# Editing a nanobody against ribonuclease P protein

The target was the ribonuclease P protein component of a Paceibacterota bacterium.

Target sequence: MLPKPKRLTKDDFKGIKPRIIFRGSFVDVAALYTPNTTLSRFSCVIAKKRIKKAVERNRIKRKVYHALKMYIPEKNYIVVIYPKITILSTSYTQISNEIKLAFATL

Starting nanobody (numbered sequentially, like the target): QVQLQESGGGLVQAGGSLRLSCAASGSSLSLYNVGWYRQAPGKQRELVAVINRKETAYADSVKGRFTISRDNAKNTVYLQMDSLRPEDTAVYYCNAVSPVNREINYWGQGTQVTVSS

The two are predicted to dock like this:
Amino acid sequence: MLPKPKRLTKDDFKGIKPRIIFRGSFVDVAALYTPNTTLSRFSCVIAKKRIKKAVERNRIKRKVYHALKMYIPEKNYIVVIYPKITILSTSYTQISNEIKLAFATL
Amino acid sequence: QVQLQESGGGLVQAGGSLRLSCAASGSSLSLYNVGWYRQAPGKQRELVAVINRKETAYADSVKGRFTISRDNAKNTVYLQMDSLRPEDTAVYYCNAVSPVNREINYWGQGTQVTVSS
């Protein structure tokens, strides 16, 4: 069984401060190198004030999580994705390509 | 300590081609993730292309027109830019970042690319 990166929990955010490493057209990406971690951890954070409808936030999170699982480094990173309002009018292919570009810098 | 020197910029007509070079000294570029960034006047610097140990990746605005490549024997990374457009006009910067410590990174001084109509 191959280990897989896991979502961050609320408690996981205490004491960690990933720094923005990529600013894109549709997402910003923050990352923290964690060399003692065997698996990478991830989250997608969307402020309610930015996207008010919960159904839209959940739809965006699903697309982002699908794309990030293809490209996220397996080990040693905490990664947070911050979608911008522009993501509402983008295709999955555009989102996926931008996430690939961000993770290729890791 | 790594020093990066870009070259190959210049003035070119729309539809033309240029090849940028990023030559390194002090360490092998094969140890780093190498990216090309560009910055037009009044705009934020944006990542255009990156080459790491596994793959290459490109911004949507250049995909299919630009190709990043590495020649380890010459310790040089290239950006082949085809089908150039006026909106590609910018200063292009080479960046090398350690994959194990991202605070270890180096920038070149930049090379101007100007695409005329």

All structures and effects on binding described here were computed with a model that scored the interface, and none was measured.

1. The first candidate carried Glu103→Arg in the nanobody's CDR3, where the glutamate had no stable contact with the target. The edit was predicted to be tolerated but brought no gain, and the starting design was kept. Arginine also found no partner, which probably explains why reversing the charge mattered so little.

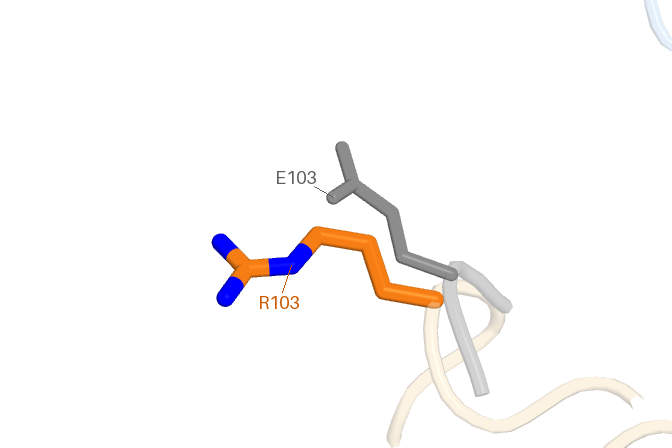
Glu103→Arg, with the old side chain in gray and the new one in orange; target residues, blue in the close-ups, are too distant to appear here. These views use one predicted model apiece and draw its polar contacts as dashes; a bond that most other predictions lack is treated as absent in the text.

2. Val97→Arg replaced another CDR3 residue that made no lasting contact. This candidate was superior by the score and became the best design so far. The arginine only grazed target Thr105, too little to explain the gain. A long, positive side chain may have suited the nearby end of the target's helix, where backbone carbonyls tend to be exposed.

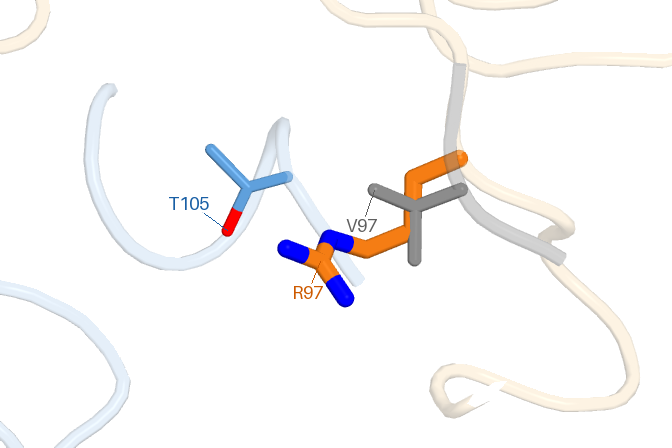
Val97→Arg beside target Thr105.

3. Glu55→Gly removed a CDR2 side chain that lay against target Lys100 and formed a salt bridge with it. The score was essentially unchanged, and the edit was not adopted. Glycine made neither contact, suggesting that the ion pair contributed little, as is common where water competes for both charges.

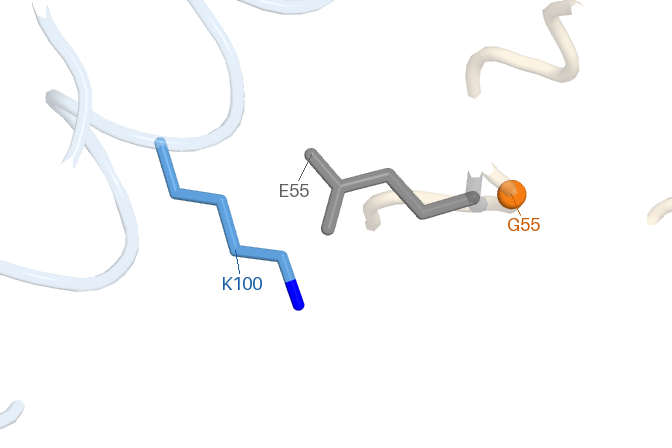
Glu55→Gly beside target Lys100.

4. Arg97→Lys exchanged the CDR3 arginine that brushed target Thr105 for another basic residue. The exchange was predicted to be tolerated, with no advantage, so arginine stayed. Lysine touched Thr105 just as lightly, while nanobody Arg102 traded its packing on target Ile21 and its hydrogen bond to the Thr105 backbone for packing on target Tyr33. Either long, positive side chain apparently served at position 97.

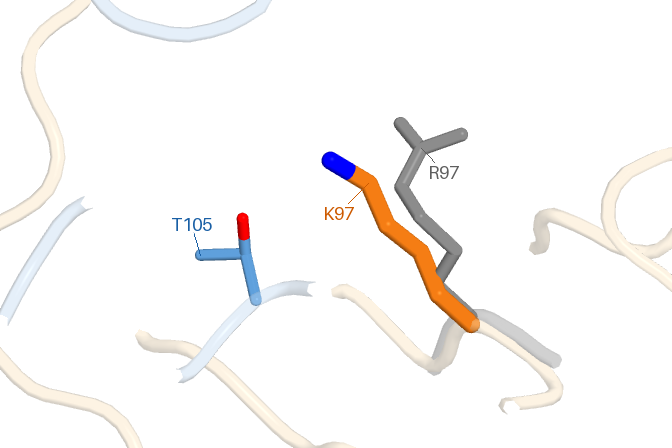
Arg97→Lys beside target Thr105.

5. This candidate combined Glu55→Ser in CDR2 with Arg102→Glu in CDR3. The glutamate had paired with target Lys100, while the arginine had packed on target Ile21 and Leu106 and hydrogen-bonded to the Thr105 backbone. The candidate was inferior by the score and was dropped. Ser55 made no stable contact and Glu102 packed only on target Tyr33, although nanobody Val50 gained packing on Thr105 and Pro99 a backbone hydrogen bond to target Tyr77. Since glycine had been tolerated at 55, the shorter, negative residue at 102 was the likelier cause, but it was not tested alone.

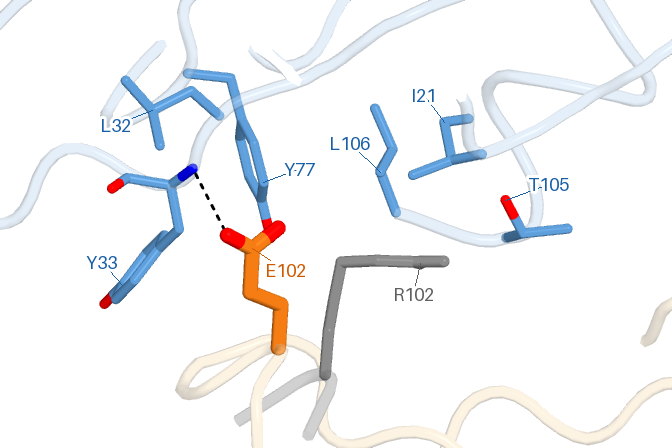
Arg102→Glu among target Ile21, Tyr33, Thr105 and Leu106.

6. Val100→Lys placed a charge at a CDR3 position with no persistent target contact. The edit was predicted to be neutral, and valine was retained. The lysine did not engage the target either, so the added charge presumably had little to act on.

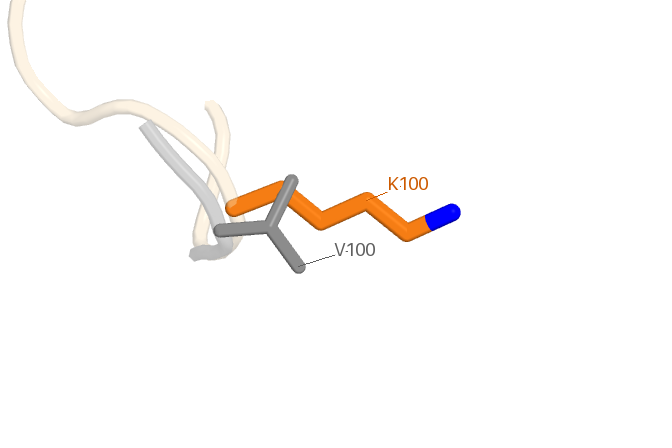
Val100→Lys, with no target residue near enough to be drawn.

7. Asn52→Gly deleted a CDR2 amide that hydrogen-bonded to the backbone of target Ala104. This was predicted to be highly damaging and was discarded. Glycine made no stable contact. The lost bond probably anchored CDR2 at the end of the helix, though glycine's flexibility may also have loosened the loop.

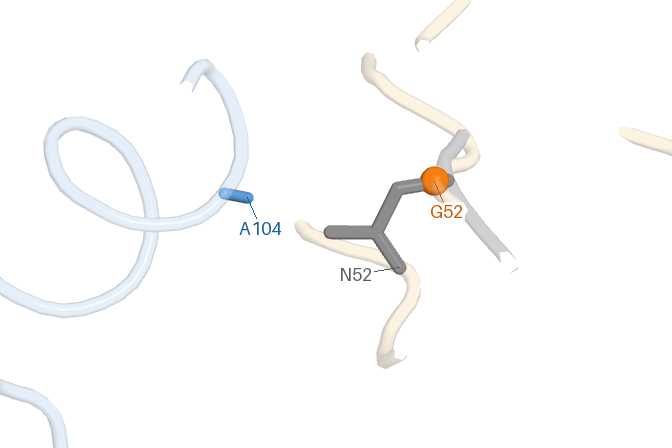
Asn52→Gly beside target Ala104.

8. Ala57→Thr enlarged a CDR2 residue that rested on target Lys100 and Leu101. By the score the candidate was far inferior, and alanine stayed. Threonine kept both contacts and also reached target Ala104. Elsewhere, nanobody Asp60 gained packing on target Asn97, and Arg102 shifted from target Ile21 to Tyr77. The added contacts did not account for the loss; a branched, partly polar side chain may have fitted poorly so close to the helix.

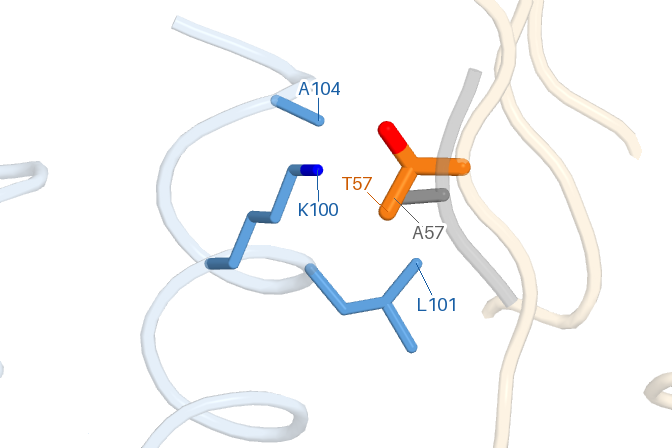
Ala57→Thr against target Lys100, Leu101 and Ala104.

9. Two CDR2 edits came together, Val50→Trp and Thr56→Trp. The valine had packed on target Ala104, and the threonine had just reached target Lys100. The pair was predicted to be severely damaging and was not kept. No reliable binding pose emerged. Two large indole rings may have crowded the helix, but their effects could not be separated.

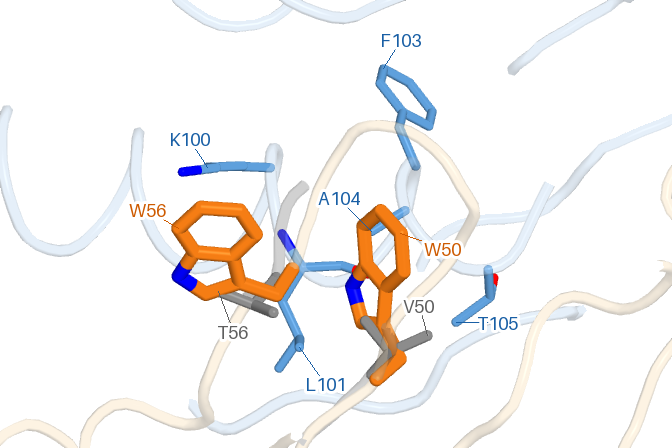
Val50→Trp and Thr56→Trp laid onto the earlier design's pose, near target Lys100, Leu101, Ala104 and Thr105.

10. Thr56→Met altered only the CDR2 threonine that skimmed target Lys100. It was predicted to be tolerated, leaving the best design so far in place. Methionine made the same marginal contact. Position 56 therefore seemed peripheral, with room for at least a flexible side chain.

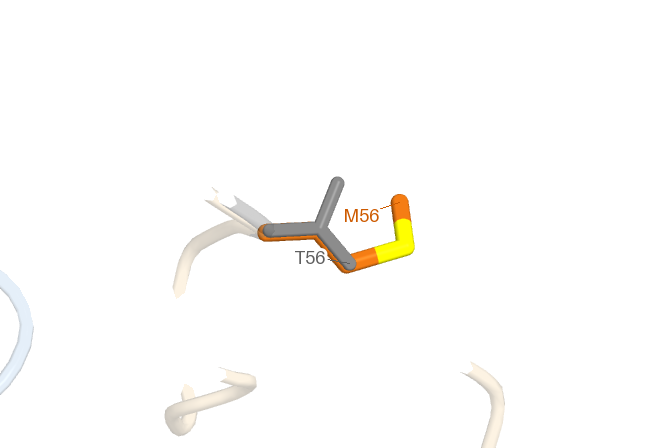
Thr56→Met, with no target residue close enough to be shown.

11. Asn52→Asp turned the CDR2 amide bonded to the backbone of target Ala104 into a carboxylate of nearly the same shape. The candidate proved far inferior by the score and was set aside. The model could not place it on the target with confidence. Aspartate, like glycine, has no side-chain hydrogen-bond donor, so both results suggested that the target's backbone carbonyl needed one.

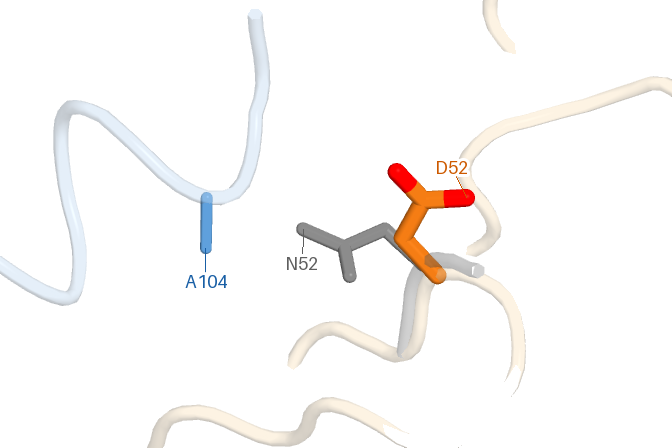
Asn52→Asp laid onto the earlier design's pose, beside target Ala104.

12. Arg97→Leu put a hydrophobic residue in place of the CDR3 arginine that lightly touched target Thr105. The predicted damage was large, and arginine was retained. Leucine still grazed Thr105, so the contacts offered no explanation. With arginine and lysine both ahead of valine and leucine, the position appeared to favor length and positive charge.

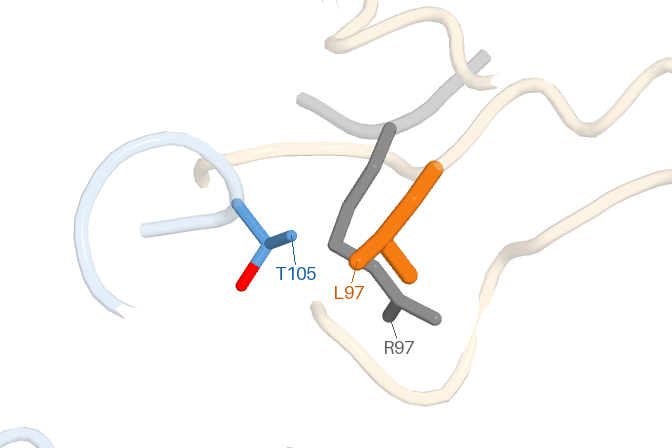
Arg97→Leu beside target Thr105.

13. Ala57→Phe introduced an aromatic ring where the CDR2 alanine met target Lys100 and Leu101. This candidate was much inferior by the score and went no further. It yielded no dependable pose. Together with the threonine result, this implied that the space against the helix suited only a very small side chain.

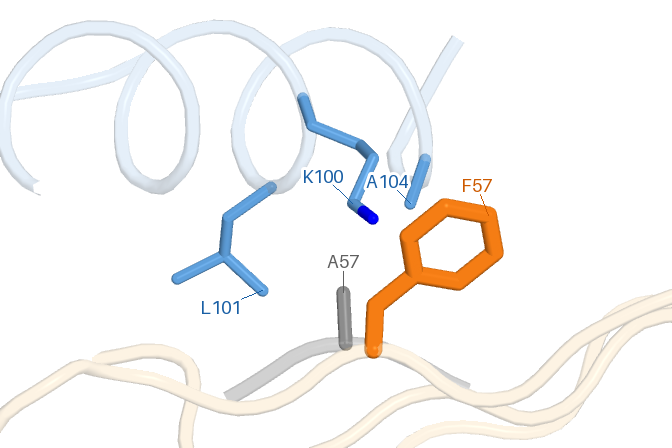
Ala57→Phe near target Lys100, Leu101 and Ala104.

14. Asn33→Pro in CDR1 was paired with Ile104→Leu in CDR3. The asparagine had hydrogen-bonded to the backbone of target Thr105 and Leu106, whereas the isoleucine had no stable contact. The combination was predicted to be advantageous, and both edits entered the best design so far. Pro33 packed on Thr105, and Leu104 stayed clear of the target. Nanobody Val50 also gained packing on Thr105, and Arg97 now bonded to its backbone. Arg102 gave up its own bond there and moved from target Ile21 to Tyr33. Closer packing around Thr105 may have outweighed the lost bonds, but neither edit could be credited alone.

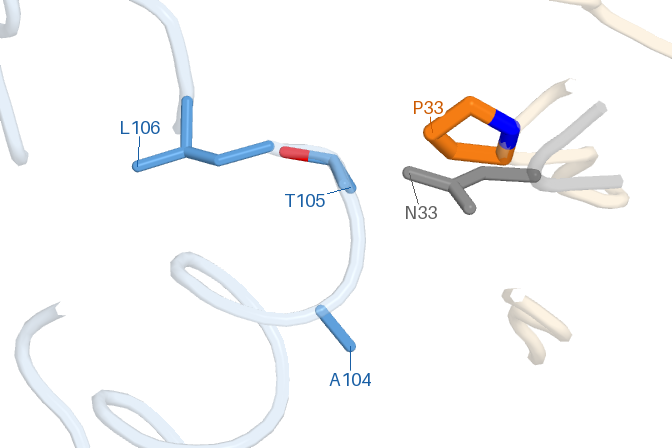
Asn33→Pro beside target Ala104, Thr105 and Leu106.

15. Tyr58→Pro changed a CDR2 residue whose backbone hydrogen-bonded to target Asn97. It was predicted to be very damaging and was rejected. Proline made only faint contact with target Leu101, and nanobody Lys63 also lost its bond to Asn97. Proline lacks a backbone NH and restricts the chain's shape, either of which could have disrupted this polar cluster.

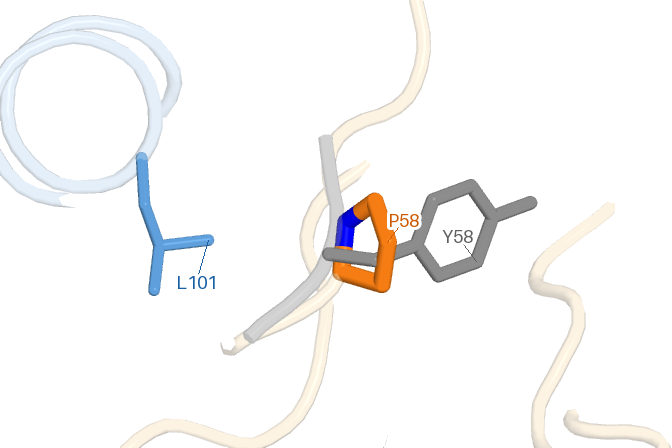
Tyr58→Pro beside target Leu101.

16. Val50→Gln replaced the CDR2 valine packed on target Ala104 and Thr105. The score placed this candidate far below the best design so far, and valine stayed. No trustworthy pose was found. A longer, polar side chain probably fitted badly in a tight nonpolar contact, consistent with the earlier candidate carrying the bulky Trp50.

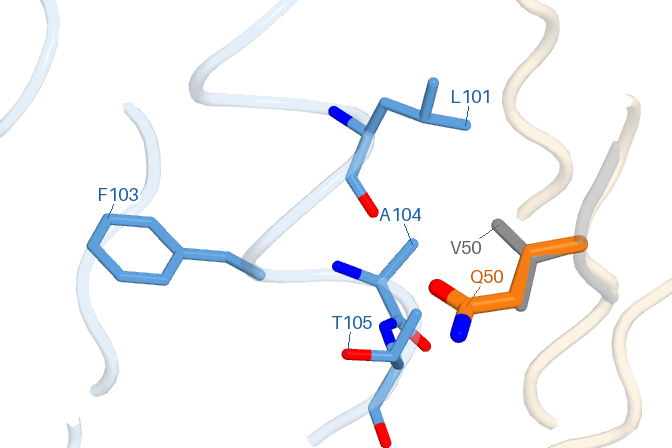
Val50→Gln laid onto the earlier design's pose, near target Leu101, Ala104 and Thr105.

17. Arg102→Phe replaced the CDR3 arginine that by now packed on target Tyr33 and hydrogen-bonded to Tyr77. The edit was predicted to be strongly advantageous and was carried forward. Phenylalanine packed on target Arg19, Ile21, Ala31, Tyr77 and Leu106. Nanobody Arg97 added packing on Ile21 and another hydrogen bond to Thr105, and Pro99 gained packing on target Lys75. The ring apparently filled a largely hydrophobic patch on the target's strands that neither arginine nor glutamate had suited as well.

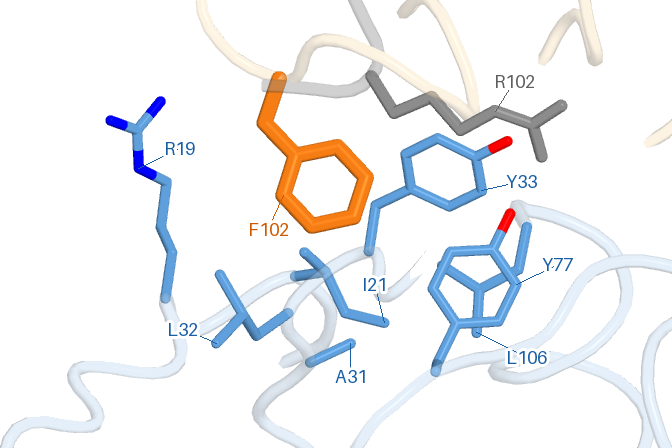
Arg102→Phe, with the old nanobody laid onto the new pose, among target Arg19, Ile21, Ala31, Tyr77 and Leu106.

The best design overall carried Asn33→Pro, Val97→Arg, Arg102→Phe and Ile104→Leu. It was far superior to the starting nanobody by the score, and its interface was predicted with confidence.

Final sequence: QVQLQESGGGLVQAGGSLRLSCAASGSSLSLYPVGWYRQAPGKQRELVAVINRKETAYADSVKGRFTISRDNAKNTVYLQMDSLRPEDTAVYYCNARSPVNFELNYWGQGTQVTVSS

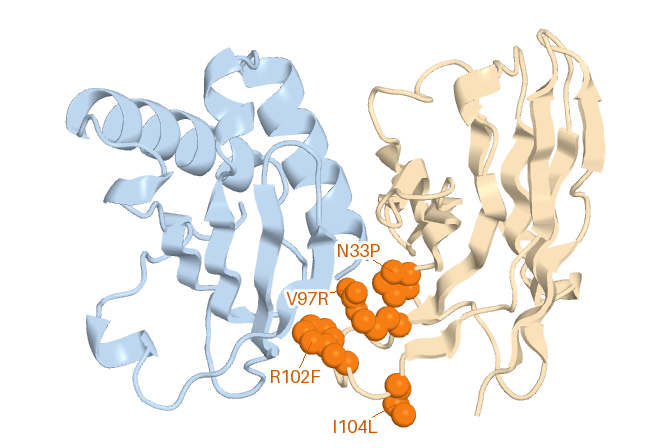
The final complex, with the target in pale blue, the nanobody in pale orange and the side chains that differ from the start as orange spheres.

Along the target's helix from Asn97 to Thr105, the predictions favor a close fit: a very small residue at nanobody position 57, a compact nonpolar one at 50, and a hydrogen-bond donor such as asparagine at 52. Nanobody Tyr58, Asp60 and Lys63 bond to target Asn97, and Leu47 packs on target Phe22 and Leu101, although only Tyr58 among these was edited. Near target Thr105, the predictions favor arginine or lysine at nanobody position 97, and proline at 33 when accompanied by Leu104. The patch around target Ile21, Ala31, Tyr77 and Leu106 is predicted to prefer an aromatic ring at nanobody position 102.

The predictions argue against extra bulk at nanobody positions 50 and 57, loss of the donor at 52, proline at 58, a branched hydrophobic residue at 97 and probably an acid at 102. Nanobody positions 55, 56, 100 and 103 each tolerated a single edit. The last two may be less free in the final design, where Val100 packs on target Tyr33 and Lys75, and Glu103 forms a salt bridge with target Arg19.